User: How can a nanobody grip a site where greasy side chains, exposed loop backbone and charged groups sit side by side? The target is a bacterial glycoside hydrolase family protein, possibly just one domain.

Target: MLSKKLVRYANSAVSCIYVPISAKMLASFIDFNYNVGEYRFCHSSTVELLNKREYEAACEGMRKYTLSG

Starting nanobody: EVQLVESGGGLVQPGGSLRLSCAASGRIYNVIGMGWYRQAPGKGRELVAGITVIKGTTGYADSVKGRFTISRDNAKNTLYLQMNSLRPEDTAVYYCAFALVNLDEDDDEPSEYWGQGTLVTVSS

A model of the two together, with the target as the first chain:
Amino acid sequence: MLSKKLVRYANSAVSCIYVPISAKMLASFIDFNYNVGEYRFCHSSTVELLNKREYEAACEGMRKYTLSG
Amino acid sequence: EVQLVESGGGLVQPGGSLRLSCAASGRIYNVIGMGWYRQAPGKGRELVAGITVIKGTTGYADSVKGRFTISRDNAKNTLYLQMNSLRPEDTAVYYCAFALVNLDEDDDEPSEYWGQGTLVTVSS
């Protein structure tokens, strides 16, 4: 069972996505959301690209950000 | 098996309006968002509008912004697209999609449901 904090970040991460995602994608987006917060996550180029179904570009941008952070 | 059924398409003059509906035949779990897509003859399927389940946050393709409005009825699990100021270039088959989070850890593929499509023809 996810912790209260992790559930909150999961809900926050899916709150701004209207395209299908996998469990692995969700885990990555929870981590990203945790590091930058909901406002920055939902207004990120990652979410913008994801919602255009540009999965490869969205994932590449997220990888770069997490490596630099 | 759950099906999504679009309705409300038809023939309309330029400048006219149509309202599309999309209803699920049964309950679908883990839906995080819903969207309208369209496909004109000889072209790929493109996003028209999307809406998130939790917050109701909307997104629109630039070509329809200000003319189309996506909305949903939570009680009926029904998705709508209000299309105003229609143009000939809006002619397409319109599809609704329900986007899921796929929680099967052994399956890396995103999961979603699509409707069969409803034809919108805008003729001058």

Reply: It has to bury the greasy surface while replacing the hydrogen bonds that polar groups lose with water. All structures and binding effects here are computed predictions, not laboratory measurements. Numbering is sequential along each chain, without an antibody scheme.

User: With the starting nanobody as the baseline, what does T52D/A97V/S111R do?

Reply: It comes out far behind in the prediction, with no reliable placement. In CDR2, T52 had hydrogen-bonded to the target's S15 backbone and lain along S15 through Y18. Burying a carboxylate there is plausibly costly, though the two CDR3 swaps, at marginal contacts, may contribute.

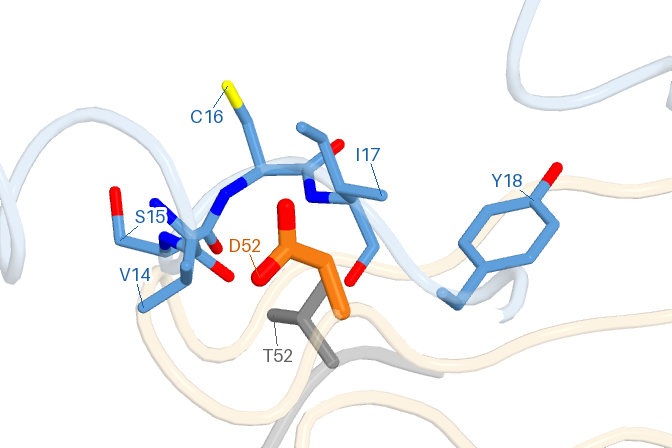
T52D on the earlier pose beside target S15 to Y18, with the old side chain gray, the new orange and the target blue. These views use one predicted model apiece and draw its polar contacts as dashes; the text follows the consensus of the predictions, so the two can differ.

User: And Y29S/I54R?

Reply: This step comes out behind. Position 29 in CDR1 has no lasting contact either way, and R54 in CDR2 touches target N11 and S15 just as isoleucine does. The contacts don't explain the drop.

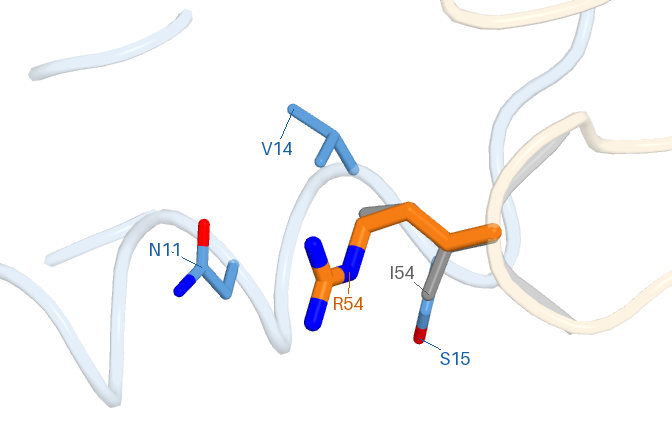
I54R beside target N11, V14 and S15.

User: What about I51L/P110D/E112D?

Reply: The prediction puts it far behind, without a dependable pose. I51 only grazed the target, but in CDR3, P110 covered target P20, I21 and M25, while E112 formed a salt bridge with target R53. Aspartate probably suits that greasy patch poorly, and may be too short for the bridge.

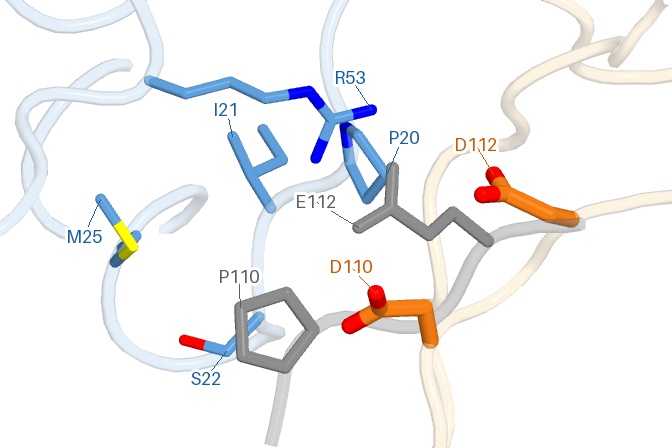
P110D/E112D near target P20, I21, M25 and R53.

User: How does L100Y/N102F/E112D fare?

Reply: It comes out about level, so the baseline stays. Both new CDR3 rings reach target P20, F102 also meets target I21 and S22, and their backbone hydrogen bonds persist. However, D112 loses the salt bridge and T52 its hydrogen bond, so gains and losses may cancel.

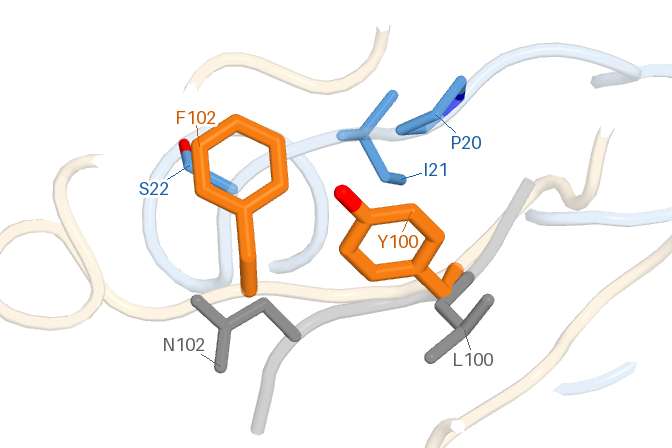
L100Y/N102F with target P20, I21 and S22.

User: And M34I/A97H?

Reply: That pair falls behind in the prediction. H97 in CDR3 gains a hydrogen bond to target R53, but framework Y37 stops packing against that arginine, and position 34 loses its faint touch on target Y18. A new hydrogen bond may not repay the packing it disturbs.

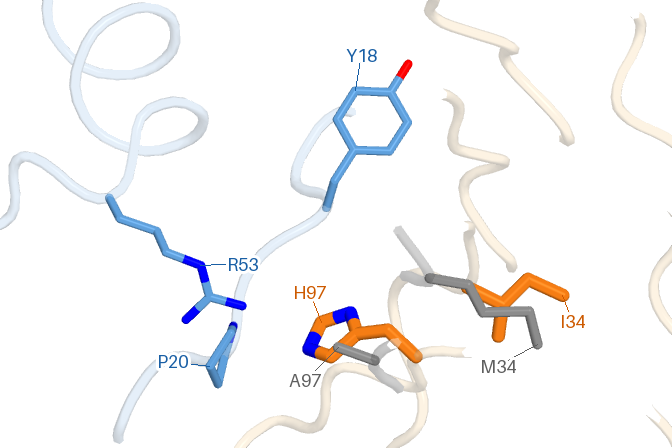
M34I/A97H near target Y18, P20 and R53.

User: What happens with I32Y/I54L/E112V?

Reply: It comes out ahead in the prediction and becomes the baseline. In CDR1, I32 offered only packing, against target V14 and I21. Y32 rests on target V14, I17 and V19 and hydrogen-bonds to the backbone of V19 and I21. A ring tipped with a hydroxyl seems well matched to a greasy loop with exposed backbone.

L54 keeps the contacts with target N11 and S15, while V112 stays on target P20 but gives up the salt bridge. The binder's L103 also gains target L6 and L26. No single swap can take the credit.

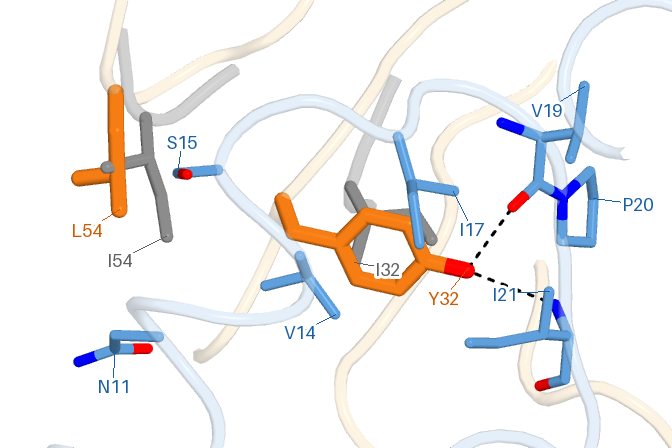
I32Y/I54L against target N11, V14, S15, I17, V19 and I21.

User: From there, what about G59I/N102P/P110V?

Reply: It lands far behind. I59 gains packing on target Y18, P102 spreads from target A23 to its neighbours, and V110 keeps proline's partners. Yet Y32, L47 and T52 lose packing on target V19, Y18 and S15 respectively, suggesting that local gains unsettle the wider fit.

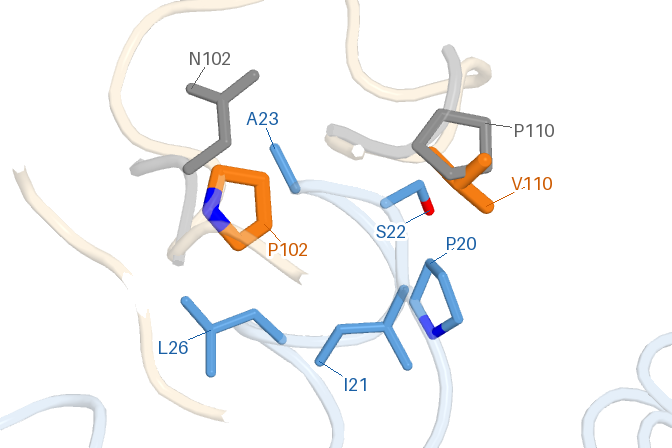
N102P/P110V along target P20 to A23 and L26.

User: And Y32M/G33N/D108Y?

Reply: This comes out far behind, with no trustworthy pose. Methionine lacks tyrosine's hydroxyl, N33 adds bulk near target I17 and Y18, and Y108 cannot form aspartate's salt bridge with target K24. Any of these could matter.

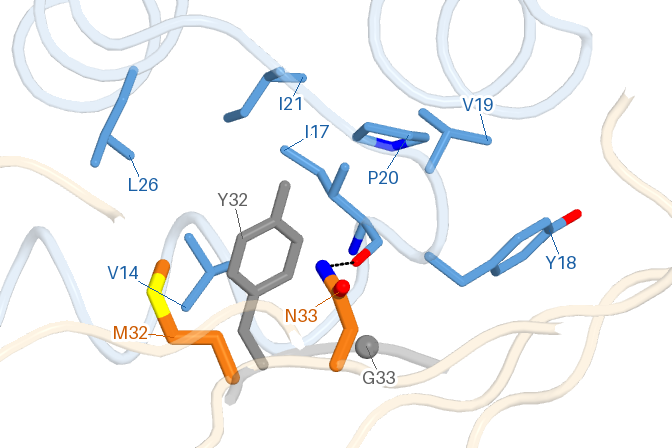
Y32M/G33N near target V14 and I17 to I21.

User: What does Y32M/G59Y give?

Reply: Again the prediction leaves it far behind and cannot settle its position. G33 and D108 are intact, so suspicion falls on losing Y32's bonds to the target backbone, crowding target Y18 with a ring at 59, or both.

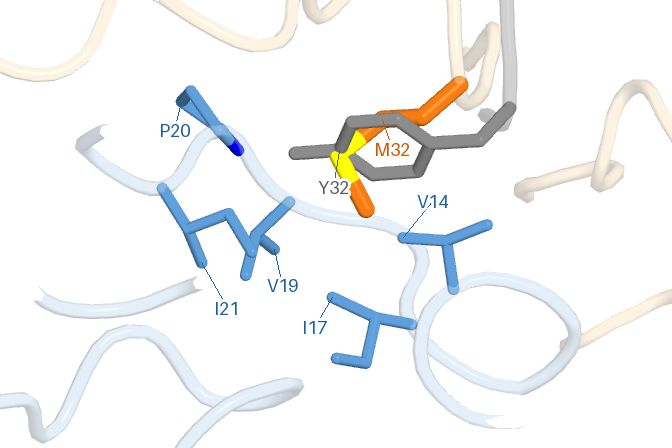
Y32M beside target V14, I17, V19 and I21.

User: How about G33D/K55R/D104P?

Reply: It comes out far behind, with no clear docking. K55 had paired with target E38, and arginine keeps that charge in a different shape. D33 brings charge close to target I17 and Y18, while P104 may distort CDR3 near target A23. Their effects can't be separated.

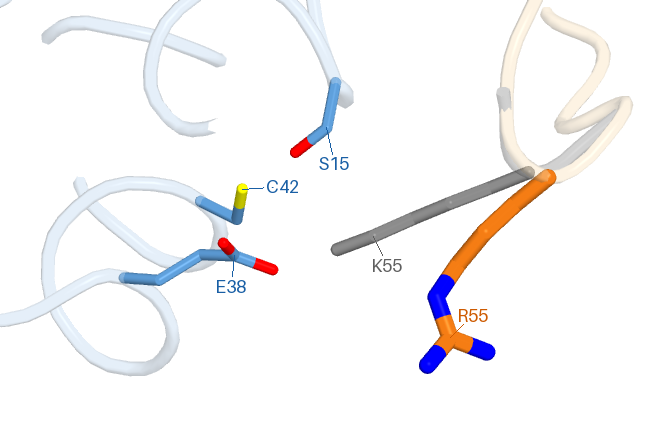
K55R on the earlier pose, near target S15, E38 and C42.

User: And Y32K/G59E/D108E?

Reply: This step ends far behind in the prediction, its placement uncertain. E108 keeps the charge that paired with target K24, but the other swaps put charges by target V14, I17, V19 and Y18. That largely nonpolar surface probably offers little in return for stripping away their water.

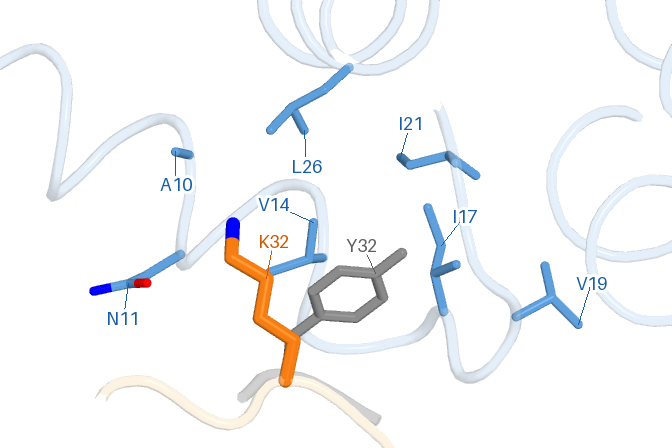
Y32K on the earlier pose, near target V14, I17, V19 and I21.

User: What about T57I/V101I/E105L?

Reply: The prediction puts it ahead, and all three swaps join the baseline. T57 in CDR2 only brushed target Y18, whereas I57 packs against target C16. In CDR3, I101 firms up valine's glancing contacts with target V14 and L26, and L105 keeps target A23 while trading A27 for K24. Each swap adds nonpolar surface, so better burial is a reasonable reading.

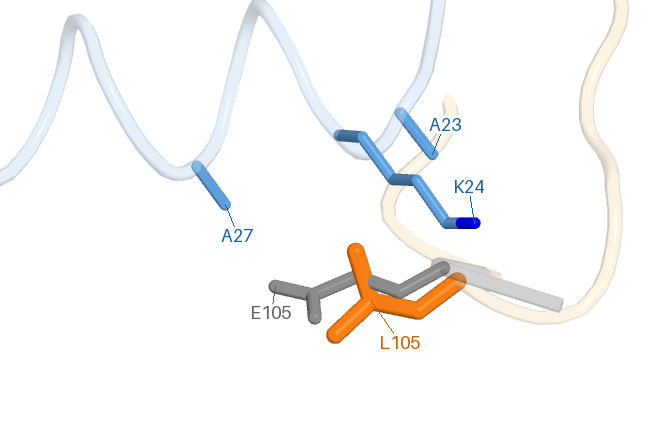
E105L beside target A23, K24 and A27.

User: How does Y32I/L54I/V112E compare?

Reply: It comes out behind. Undoing these earlier swaps restores the salt bridge to target R53 and position 54's contact with target S15, but removes Y32's hydrogen bonds. I101 also leaves target V14, and L103 leaves target L26. The bridge apparently doesn't cover those losses.

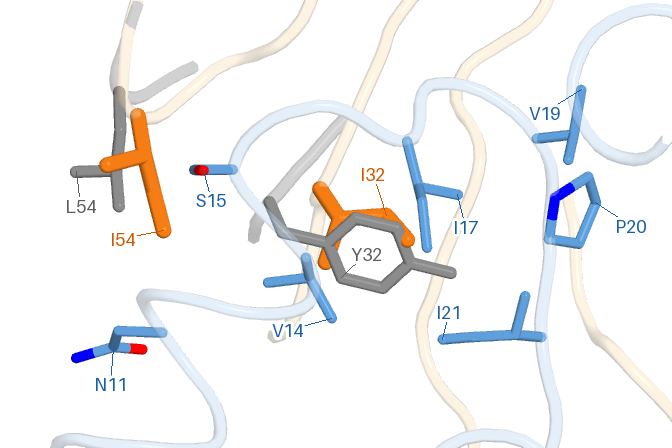
Y32I/L54I with target N11, V14, S15, V19 and I21.

User: And G50A/L54I/L103T?

Reply: It finishes far behind, lacking a credible pose. L103 in CDR3 had nestled among target L2, L6 and L26, where smaller, polar threonine should fit poorly. The added methyl at 50, near target Y18, or altered branching at 54, by target N11, could also hurt.

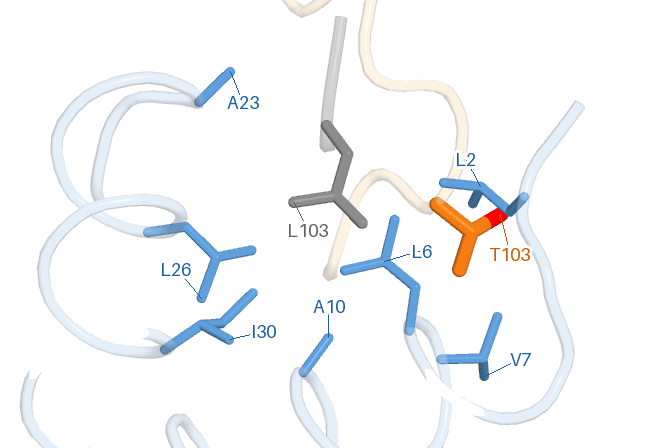
L103T on the earlier pose, among target L2, L6 and L26.

User: What does Y32R/G50A do?

Reply: In the prediction it falls far behind, with no settled placement. Arginine can donate hydrogen bonds, but brings charge where tyrosine covered target V14, I17 and V19. G50A recurs from the previous step, so it is also a suspect.

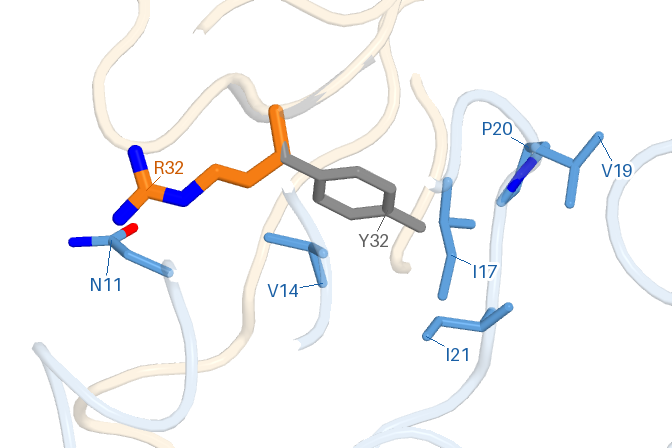
Y32R on the earlier pose, near target V14, I17, V19 and I21.

User: How about Y32I/T52S/L54N?

Reply: This comes out far behind. I32 lacks tyrosine's hydrogen bonds, and S52 keeps its bond to target S15 with less packing. N54 exchanges packing on target N11 for a bond to its backbone, which seemingly fails to compensate.

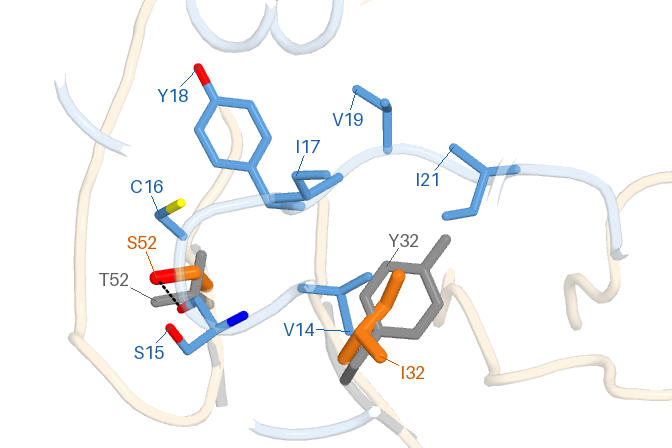
Y32I/T52S along target V14 to V19 and I21.

User: And Y32I/T52S/I101V?

Reply: It too is far behind in the prediction, even with L54 retained. Tyrosine's bonds vanish, S52 packs only against target C16, and V101 shifts from target V14 to I21. L103 again loses target L26, hinting that positions 32 and 101 help seat CDR3.

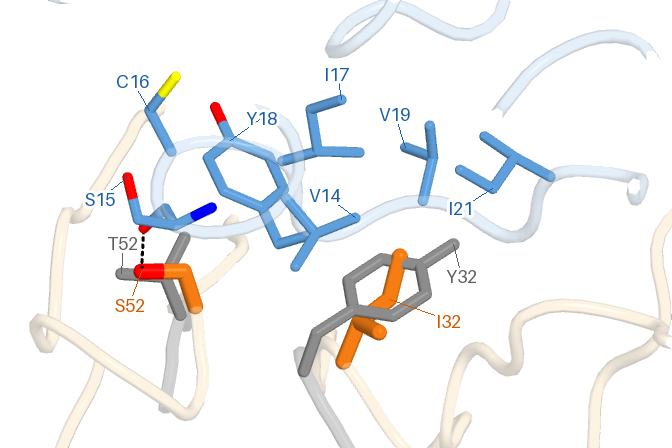
Y32I/T52S beside target V14, S15, C16, I17 and I21.

User: What about T52S/S111K?

Reply: It comes out ahead and becomes the baseline. S52 packs less than threonine but keeps target C16 and the bond to the target's S15 backbone. Nearby, L54 gains packing on that same serine and K55 a backbone bond to it, perhaps because the smaller residue lets CDR2 settle.

K111 has no steady contact where serine grazed target I21, and D108 loses its salt bridge to target K24. Neither swap is isolated, but T52S alone now seems an unlikely cause of the previous two setbacks.

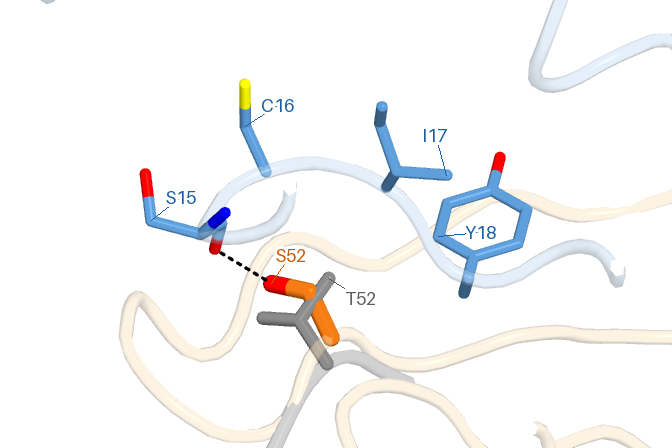
T52S beside target S15, C16, I17 and Y18.

User: And Y32I/I101V/V112E?

Reply: The prediction places it far behind. E112 regains the bridge to target R53, but Y32's hydrogen bonds disappear, position 101 moves off target A10 and V14, and K55 loses its backbone bond to target S15. Once more, the charge pair seems a poor trade.

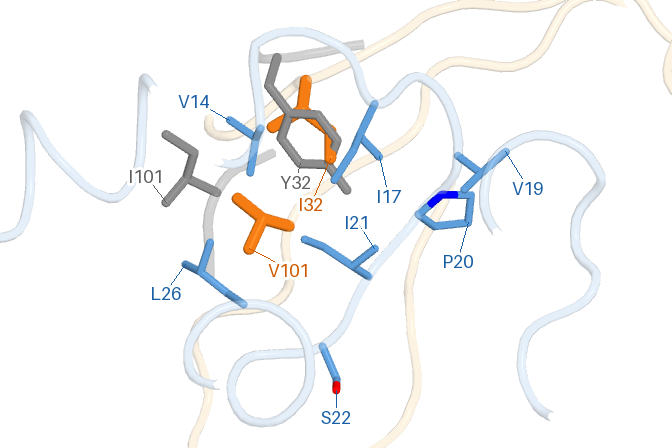
Y32I/I101V near target V14, I17, V19, I21 and L26.

User: Which design is best overall?

Reply: The one carrying I32Y/T52S/I54L/T57I/V101I/E105L/S111K/E112V comes out far ahead of the start, with a confidently predicted interface. Whether it really binds is unknown.

Its sequence: EVQLVESGGGLVQPGGSLRLSCAASGRIYNVYGMGWYRQAPGKGRELVAGISVLKGITGYADSVKGRFTISRDNAKNTLYLQMNSLRPEDTAVYYCAFALINLDLDDDEPKVYWGQGTLVTVSS

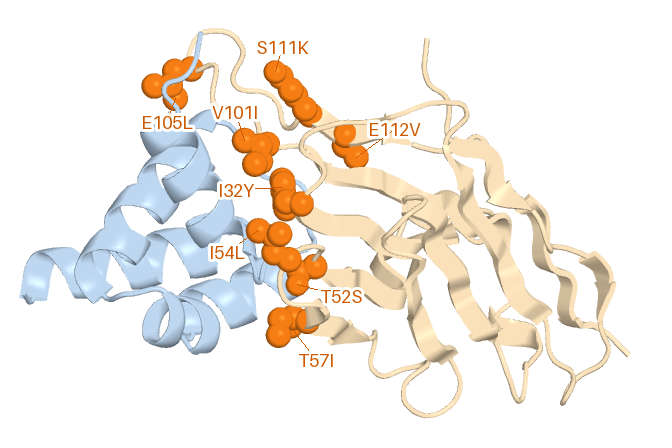
The whole final complex, target pale blue and binder pale orange, with changed side chains as orange spheres.

User: What does this target want from a binder?

Reply: The predictions favor nonpolar packing anchored by hydrogen bonds to the target's backbone. Tyrosine at 32 supplies both, and every step replacing it falls behind, though always alongside other swaps.

In CDR2, they favor a small hydroxyl at 52 for target S15, aliphatic side chains at 54 and 57 for target N11 and C16, and lysine at 55 for target E38. In CDR3, they favor I101 and L103 against the target helices, L105 by target A23 and K24, and P110 and V112 over target P20. D108 bonds to the target backbone, while framework Y37 and L47 pack against target R53.

They argue against charge at 32, 52 or 110, a polar residue at 103, and replacing the glycines at 33, 50 and 59, all inferred from combined swaps. They also disfavor keeping a salt bridge to target R53 at the expense of packing and Y32's hydrogen bonds.